Substitutions in a minibinder directed at a TfoX N-terminal domain

A surface that mixes methionines and aromatic rings with arginines and lysines poses a double problem: a binder must cover the greasy side chains without stranding the charges beside them. Such was the site on this target, a TfoX N-terminal domain-containing protein from Actinomycetes. All structures and binding effects described here were model predictions, and experiments might show otherwise.

Target sequence: MTNDPNLTDRVRDALIAEESLREVSMFGGLSFMVNDKMVVNVRNNGDLLVRVAPERAPELLMRPGAAQAEMGHGRRMGDGWISVTAASVESSPQLDEWLDVAMQYNACSPPARPKSRRPRRNV

The starting design, a helical minibinder of 90 residues: QSEEEFDRLLEFKPSRLGNRVMDREIARRLRELDELGGESGRRRLRRILRDTVERYMEEGDYDELFDRYYEIYLDAVEEVLEELRRERRQ

Here is the predicted structure of the unmutated complex.
Amino acid sequence: MTNDPNLTDRVRDALIAEESLREVSMFGGLSFMVNDKMVVNVRNNGDLLVRVAPERAPELLMRPGAAQAEMGHGRRMGDGWISVTAASVESSPQLDEWLDVAMQYNACSPPARPKSRRPRRNV
Amino acid sequence: QSEEEFDRLLEFKPSRLGNRVMDREIARRLRELDELGGESGRRRLRRILRDTVERYMEEGDYDELFDRYYEIYLDAVEEVLEELRRERRQ
């Protein structure tokens, strides 16, 4: 069986314009990192792990193929972690909708910050 | 079984767009670990990583676990190396 275009390559292509983009293999998948924070992880089983604002979880869980993310056997990862089936992101517009959600949270979540003020002045 | 499957999820793999400095540093230290401890060193590493990741999962600290994986992995490798170096002095 030959390789088909896979979700990993599609996510990479969609995020290639982000200057801080990095990829880190972890936990049986590939995490895409922007601003030193995980945006999404493409799991080996083909599903997409998406980090979102926790207050949006109720709305986002209503989307096709969305479910509370788990790690290990049945451990829920919390409100801000959603698993999305590969089937529900087969088209580029479907994938882009989820990547937009993830990137919106990434832009608003706590970034890697400048250090506290140096000793010469307290801020 | 499932423990072996979980341990395989924790294996280090360099990435195309990874942190090249960190990828090289981890690879170098894994080579040193192999030289000092061989398979025993790798078994220790797997145990320490599993214990560490399970602690993050039990505490629900998934944000930190995913955002700082390189650092967590490197710390585990360094811990094994320090153990092996101490055993060499004896």

Substitutions always refer to the binder, as do residues not identified as the target's.

Round 1. E25R reversed the charge of a helix 2 residue that had no lasting contact with the target. Relative to the starting design, it made a better predicted binder and was kept. Arg25 also stayed clear of the interface, so the contacts offered no direct explanation. Elsewhere, Ser15 switched its hydrogen bond from target Glu23 to Ser25, and Arg16 left the vicinity of the like-charged target Arg12.

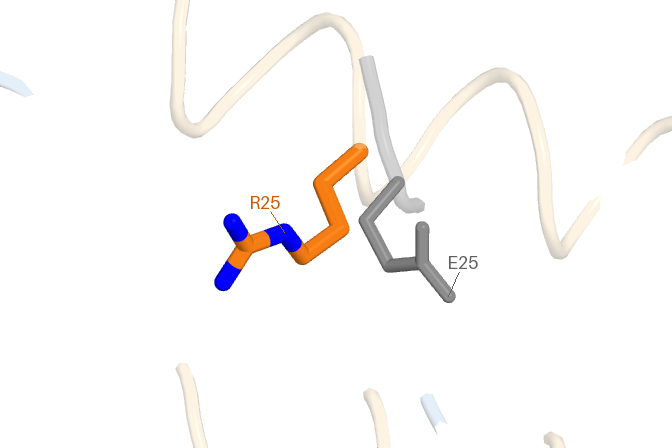
E25R, with the old binder laid onto the new pose and no target residue near enough to draw; close-ups show old side chains in gray, new ones in orange and target residues in blue. These views use one predicted model apiece and draw its polar contacts as dashes; the text goes by what most predictions agree on, which may be fewer bonds.

Round 2. E78A removed a helix 4 carboxylate that did not engage the target. The predicted result was essentially no change in binding, and Glu78 was retained. Ala78 made no contact either, and although the binder moved, this side chain appeared to matter little.

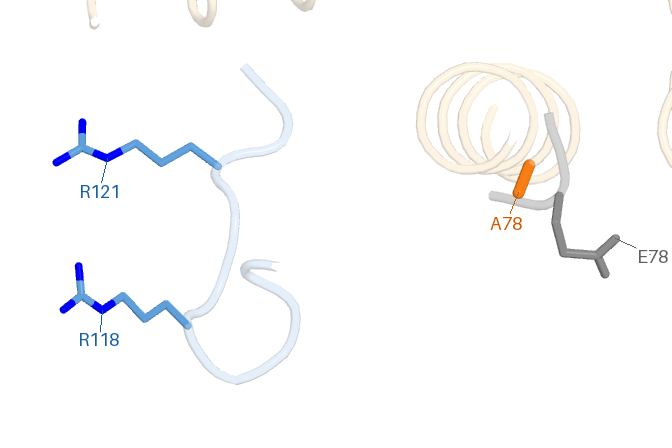
E78A, with target Arg118 and Arg121.

Round 3. L9I + N19D + M22L altered Leu9, which lay against target Phe27 and Met71; Asn19, whose backbone hydrogen-bonded to target Glu23; and Met22, which touched target Arg22 and Val24. The variant was predicted to bind more tightly and became the best design so far. Ile9 kept only Phe27, Asp19 grazed target Arg22, and Leu22 lost contact. As the binder resettled, Ser15 and the Leu17 backbone hydrogen-bonded to target Glu23. A better-seated loop may have helped, but no single substitution could be credited.

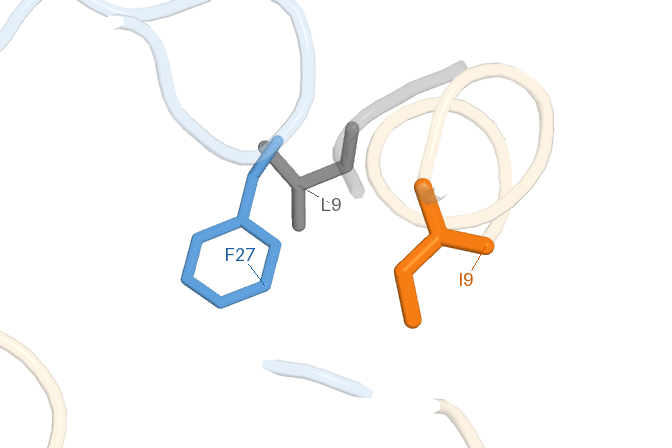
L9I beside target Phe27, with the old binder laid onto the new pose.

Round 4. Y56F took the hydroxyl from a helix 3 tyrosine resting against target Pro119. It decreased the predicted affinity and was discarded. Phe56 lost that contact, and Ser15 its bond to target Glu23, although Asp61 gained a salt bridge to target Lys115. The hydroxyl may have suited this polar, arginine-rich stretch.

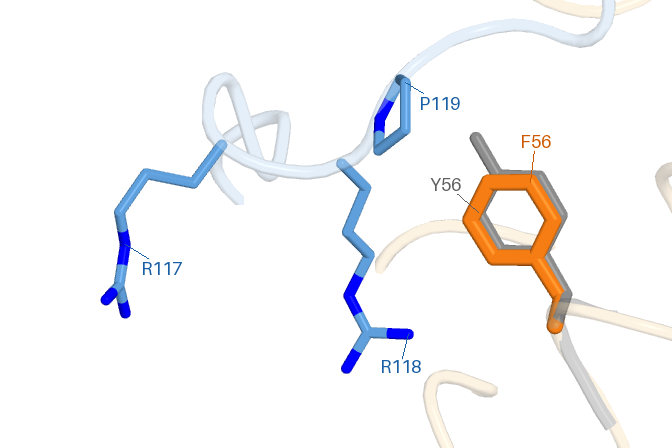
Y56F, with target Arg117, Arg118 and Pro119.

Round 5. F66V shrank the helix 4 residue nestled among target Met26, Phe27, Met38, Leu49, Met71, Met77 and Trp81. Relative to the best design so far, it made a much poorer predicted binder. Val66 reached only Phe27, Met38 and Trp81, and the binder shifted. A short, branched side chain probably could not fill a hollow whose flexible methionines moulded around an aromatic ring.

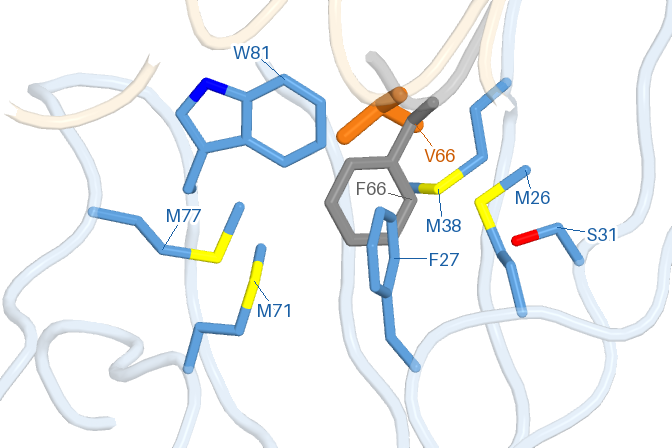
F66V, with target Met26, Phe27, Ser31, Met38, Met71, Met77 and Trp81.

Round 6. E59R + D63E + Y69W changed Glu59, which brushed target Pro119 and Arg120; Asp63, salt-bridged to target Arg51; and Tyr69, which covered target Met26 and Phe27. A loss of binding was predicted. In an altered pose, Trp69 kept its partners and Arg59 had none. Glu63 touched target Arg51 and Trp81 and hydrogen-bonded to target Tyr105, but the salt bridge was gone, one plausible cost among several.

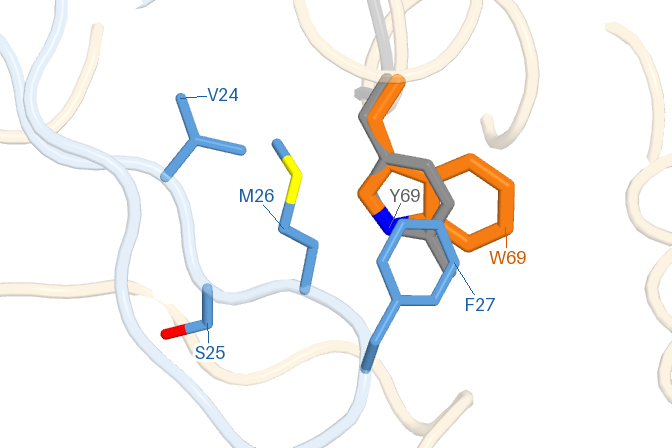
Y69W, with target Val24, Ser25, Met26 and Phe27.

Round 7. E3D shortened a helix 1 glutamate that lay against target His73 and hydrogen-bonded to it. This variant was expected to bind less tightly than the best design so far. Asp3 no longer engaged the target, suggesting that the same charge was insufficient without the reach of the extra methylene.

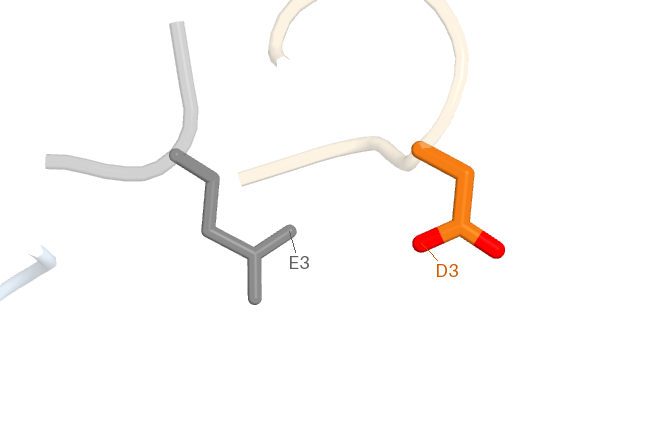
E3D, with the old binder laid onto the new pose and no target residue near enough to draw.

Round 8. L17Y + E58L + D67H replaced Leu17, which touched target Arg12 and Glu23; Glu58, which skimmed target Arg75; and Asp67, which contacted target Lys37, hydrogen-bonded to the target Met38 backbone and paired with target Arg51. Introducing them sharply decreased the predicted affinity. Tyr17 kept its neighbours but lost the backbone bond to Glu23, and Leu58 touched nothing. With the binder displaced, His67 lay against target Asp36, Ala112 and Lys115. Losing the carboxylate's polar bonds was a likely contributor.

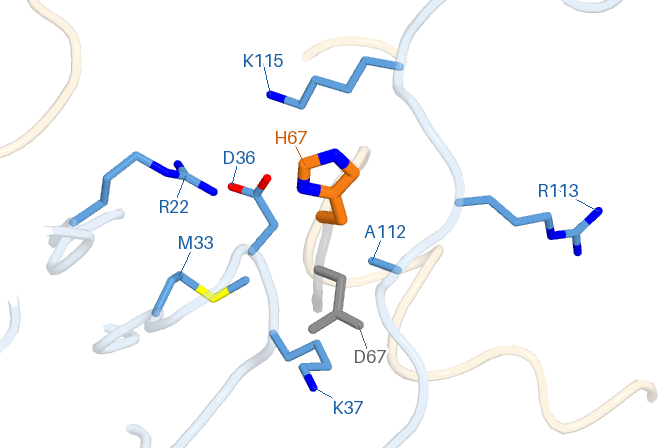
D67H, with target Arg22, Met33, Asp36, Lys37, Ala112, Arg113 and Lys115.

Round 9. E59Y put an aromatic ring in place of the glutamate at the fringe of target Pro119 and Arg120. It made a far poorer binder in the predictions. Tyr59 found no partner, and Ser15 lost its bond to target Glu23. The contacts hardly explained so large an effect, though an acid may have been favoured near the target's basic tail.

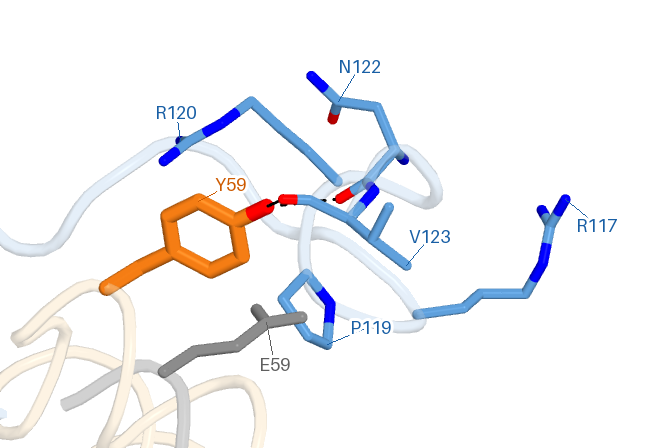
E59Y, with target Arg117, Pro119, Arg120, Asn122 and Val123.

Round 10. F6H + R68I + D75P changed Phe6, which contacted target Phe27, Met71 and Gly72; Arg68, which lay along target Arg113; and Asp75, which just reached target Arg118. The computed result was weaker binding. His6 and Pro75 were out of contact, while Ile68 met target Pro119 and Tyr56 lost it. Reduced nonpolar cover or a proline within helix 4 could have been responsible.

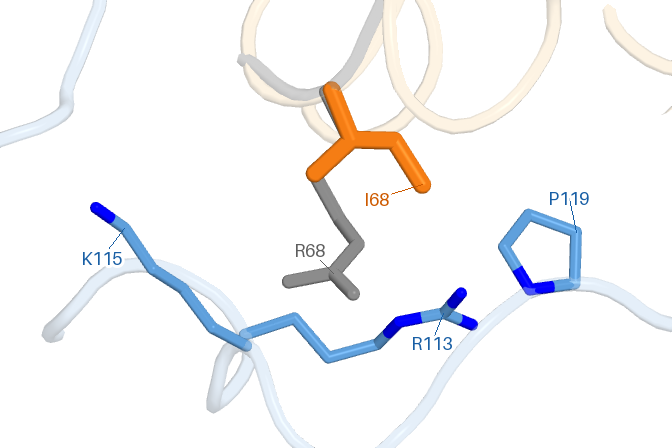
R68I, with target Arg113, Lys115 and Pro119.

Round 11. D67Y altered only the aspartate that engaged target Lys37, Met38 and Arg51. The variant was predicted to bind far less tightly. Tyr67 lay against target Asp36 and Ala112, the binder moved, and the bonds from Ser15 and Leu17 to target Glu23 disappeared. Like histidine, tyrosine forfeited the salt bridge and hydrogen bond, implying that this position needed a compact acid.

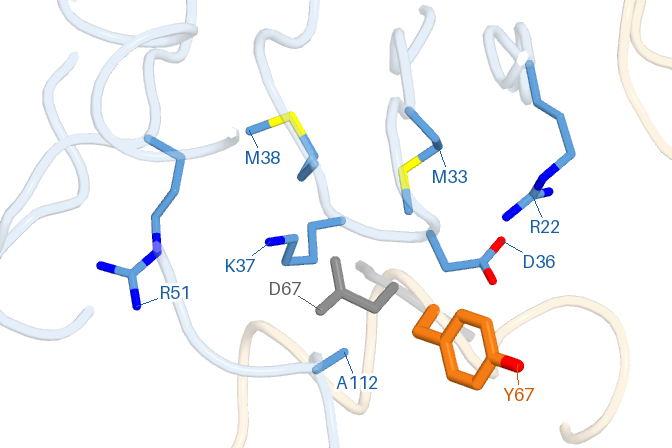
D67Y, with target Arg22, Met33, Asp36, Lys37, Met38, Arg51 and Ala112.

Round 12. E59Y + F66N + Y69V combined the round 9 substitution beside the target's tail with changes to Phe66, in the methionine-lined hollow, and Tyr69, over target Met26 and Phe27. They greatly decreased the modelled affinity. In a shifted pose, Asn66 touched target Met26 and Met33 and hydrogen-bonded to target Ser31, Val69 kept only Phe27, and Tyr59 remained unengaged. Much nonpolar contact was lost, but E59Y had been very costly alone, so the share of the others was unclear.

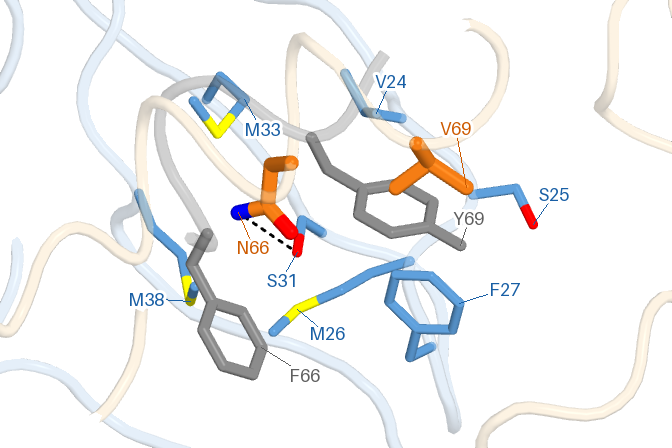
F66N + Y69V, with target Val24, Ser25, Met26, Phe27, Ser31, Met33 and Met38.

Round 13. D19E lengthened the loop aspartate that grazed target Arg22. Relative to the best design so far, it made a much poorer predicted binder. Glu19 nevertheless formed a salt bridge with Arg22, while Ser15 lost its bond to target Glu23. The longer side chain may have disturbed the loop, though the contacts did not account for the size of the loss.

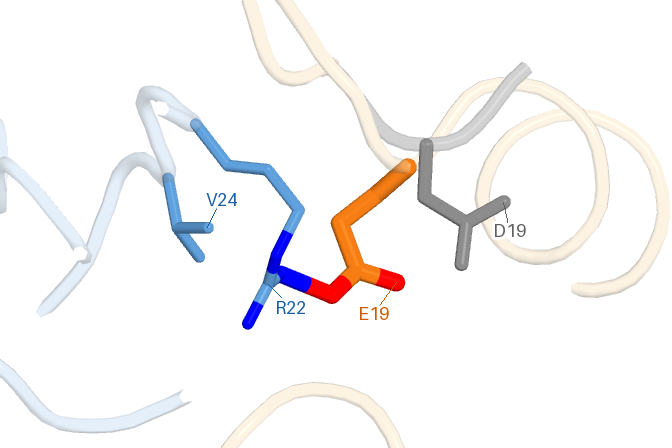
D19E, with target Arg22 and Val24.

Round 14. E58M + E59W + Y69P replaced the glutamates bordering target Arg75 and the target's tail, along with the tyrosine over target Met26 and Phe27. A large loss of binding was predicted. Met58 still skimmed Arg75, Trp59 met target Pro119, and Pro69 touched target Val24, Met26 and Phe27, while Phe66 lost Met26. Removing acids near arginines and placing proline in a helix were both plausible causes.

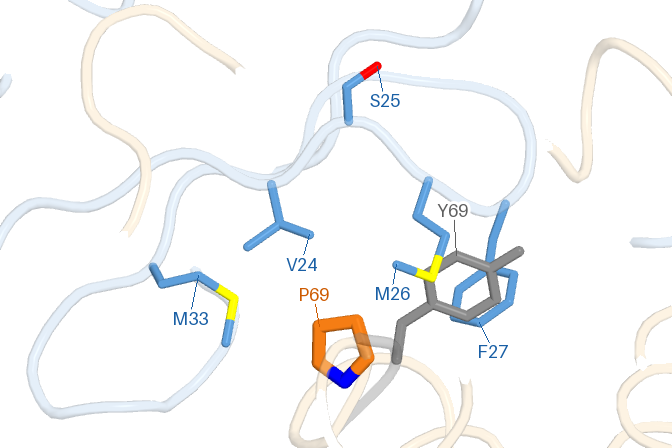
Y69P, with target Val24, Ser25, Met26, Phe27 and Met33.

Round 15. D19N + L22M + R25E restored starting residues at positions where only Asp19 touched the target, lightly, at Arg22. The variant was computed to bind much less tightly. Asn19 still grazed Arg22, and Met22 and Glu25 made no contact, but Ser15 lost its bond to target Glu23 and Tyr56 left target Pro119. The restored positions seemed to act indirectly as a group, and L9I alone did not preserve the earlier gains.

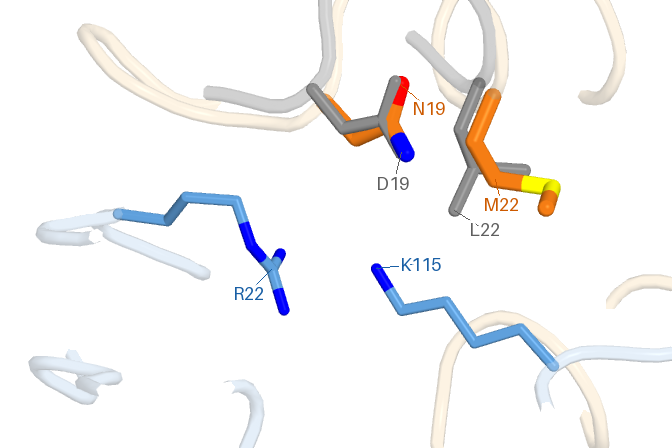
D19N + L22M, with target Arg22 and Lys115.

Round 16. D63P removed a helix 4 aspartate paired with target Arg51. Introducing it decreased the predicted affinity. Pro63 contacted target Arg51 and Trp81 but, like Glu63 earlier, formed no salt bridge, suggesting that both the charge and the length of aspartate mattered.

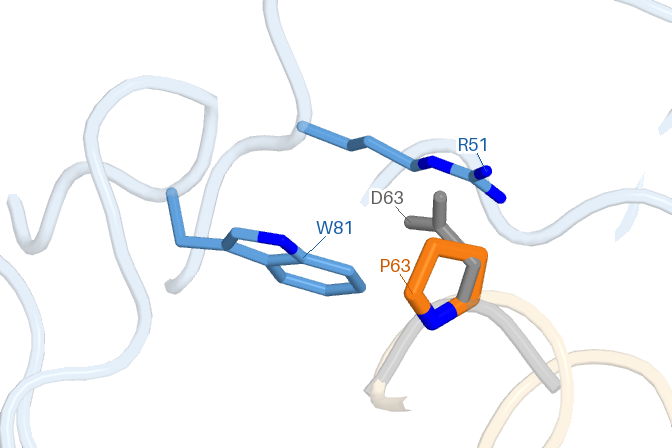
D63P, with target Arg51 and Trp81.

Round 17. S2R + K13L + Y62Q changed Ser2, hydrogen-bonded to the target Gly72 backbone; Lys13, whose backbone bonded to target Ser25; and Tyr62, which lay against target Met71, Met77 and Trp81. Together they made a far poorer modelled binder. The binder moved, Arg2 met target His73, and Leu13 only brushed Ser25. Gln62 lost Met71 but hydrogen-bonded to target Trp81 and the Gly78 backbone. These new bonds apparently did not offset the combined losses.

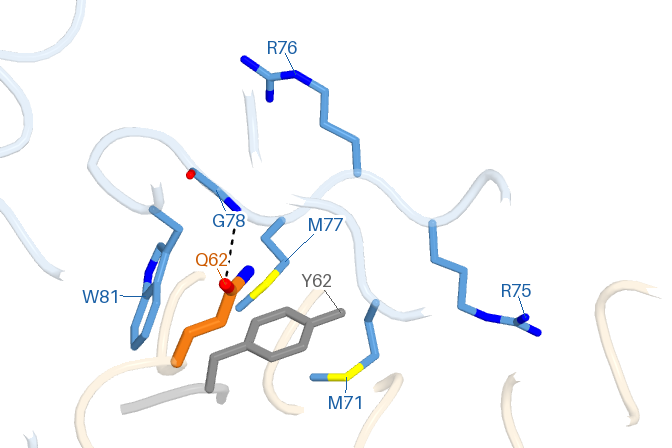
Y62Q, with target Met71, Arg75, Arg76, Met77, Gly78 and Trp81.

Round 18. M57W + Y62F + L65V altered Met57, beside target Met71, Gly72 and Arg75; Tyr62, against target Met71, Met77 and Trp81; and Leu65, on target Phe27. The predicted result was a severe loss of binding. Trp57 lost Gly72 but bonded to the target Arg76 backbone, Phe62 kept only Met77, and Val65 still touched Phe27, which Val53 no longer reached. The nonpolar cluster probably fitted less well, though no substitution was isolated.

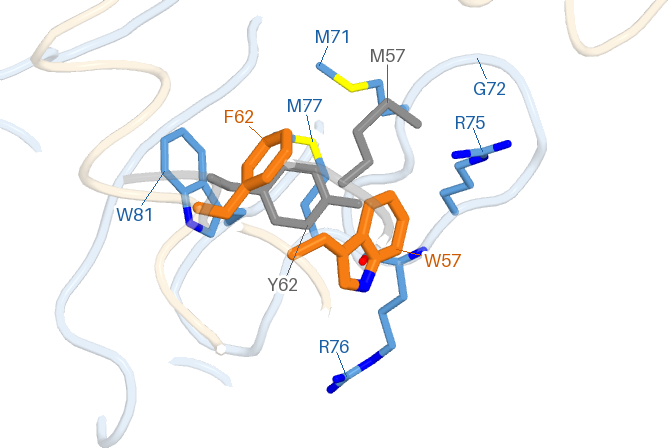
Y62F + M57W, with target Met71, Gly72, Arg75, Arg76, Met77 and Trp81.

The best design overall was that of round 3, carrying L9I + N19D + M22L + E25R. It was predicted to bind far better than the starting design, with a confidently modelled interface.

Final sequence: QSEEEFDRILEFKPSRLGDRVLDRRIARRLRELDELGGESGRRRLRRILRDTVERYMEEGDYDELFDRYYEIYLDAVEEVLEELRRERRQ

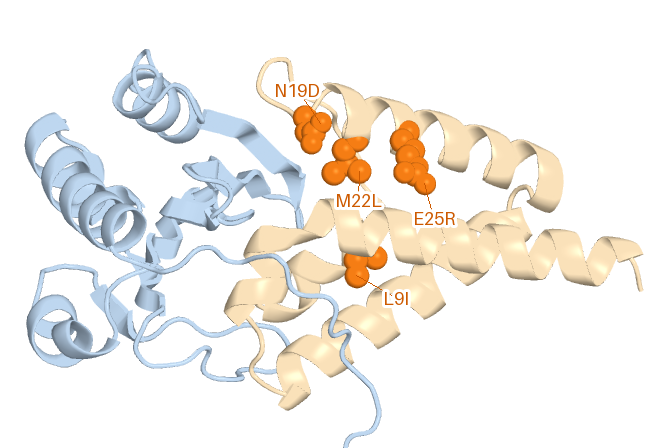
The final complex, with the target in pale blue, the binder in pale orange and side chains that differ from the start as orange spheres.

For this target, the predictions favoured a nonpolar centre bordered by precisely placed acids. Helix 4 carried the core, with the large ring of Phe66 in the methionine-lined hollow, Asp63 and Asp67 paired with target Arg51, and Tyr62 and Tyr69 on either side. Phe6, Ile9, Val53, Met57 and Leu65 completed the cover of target Phe27 and Met71, although their individual contributions, like those of the flanking tyrosines, were not established.

At the rim, the predictions preferred a long acid at position 3, a short one at 19, tyrosine at 56 and glutamate at 59. The best design also held Ser15 and Leu17 against target Glu23 and retained Leu22 and Arg25 outside the interface. The changes to avoid were shrinking Phe66, trading the acids at 59 or 67 for rings, placing proline at 63, and treating aspartate and glutamate as interchangeable. A new salt bridge or hydrogen bond did not by itself improve predicted binding.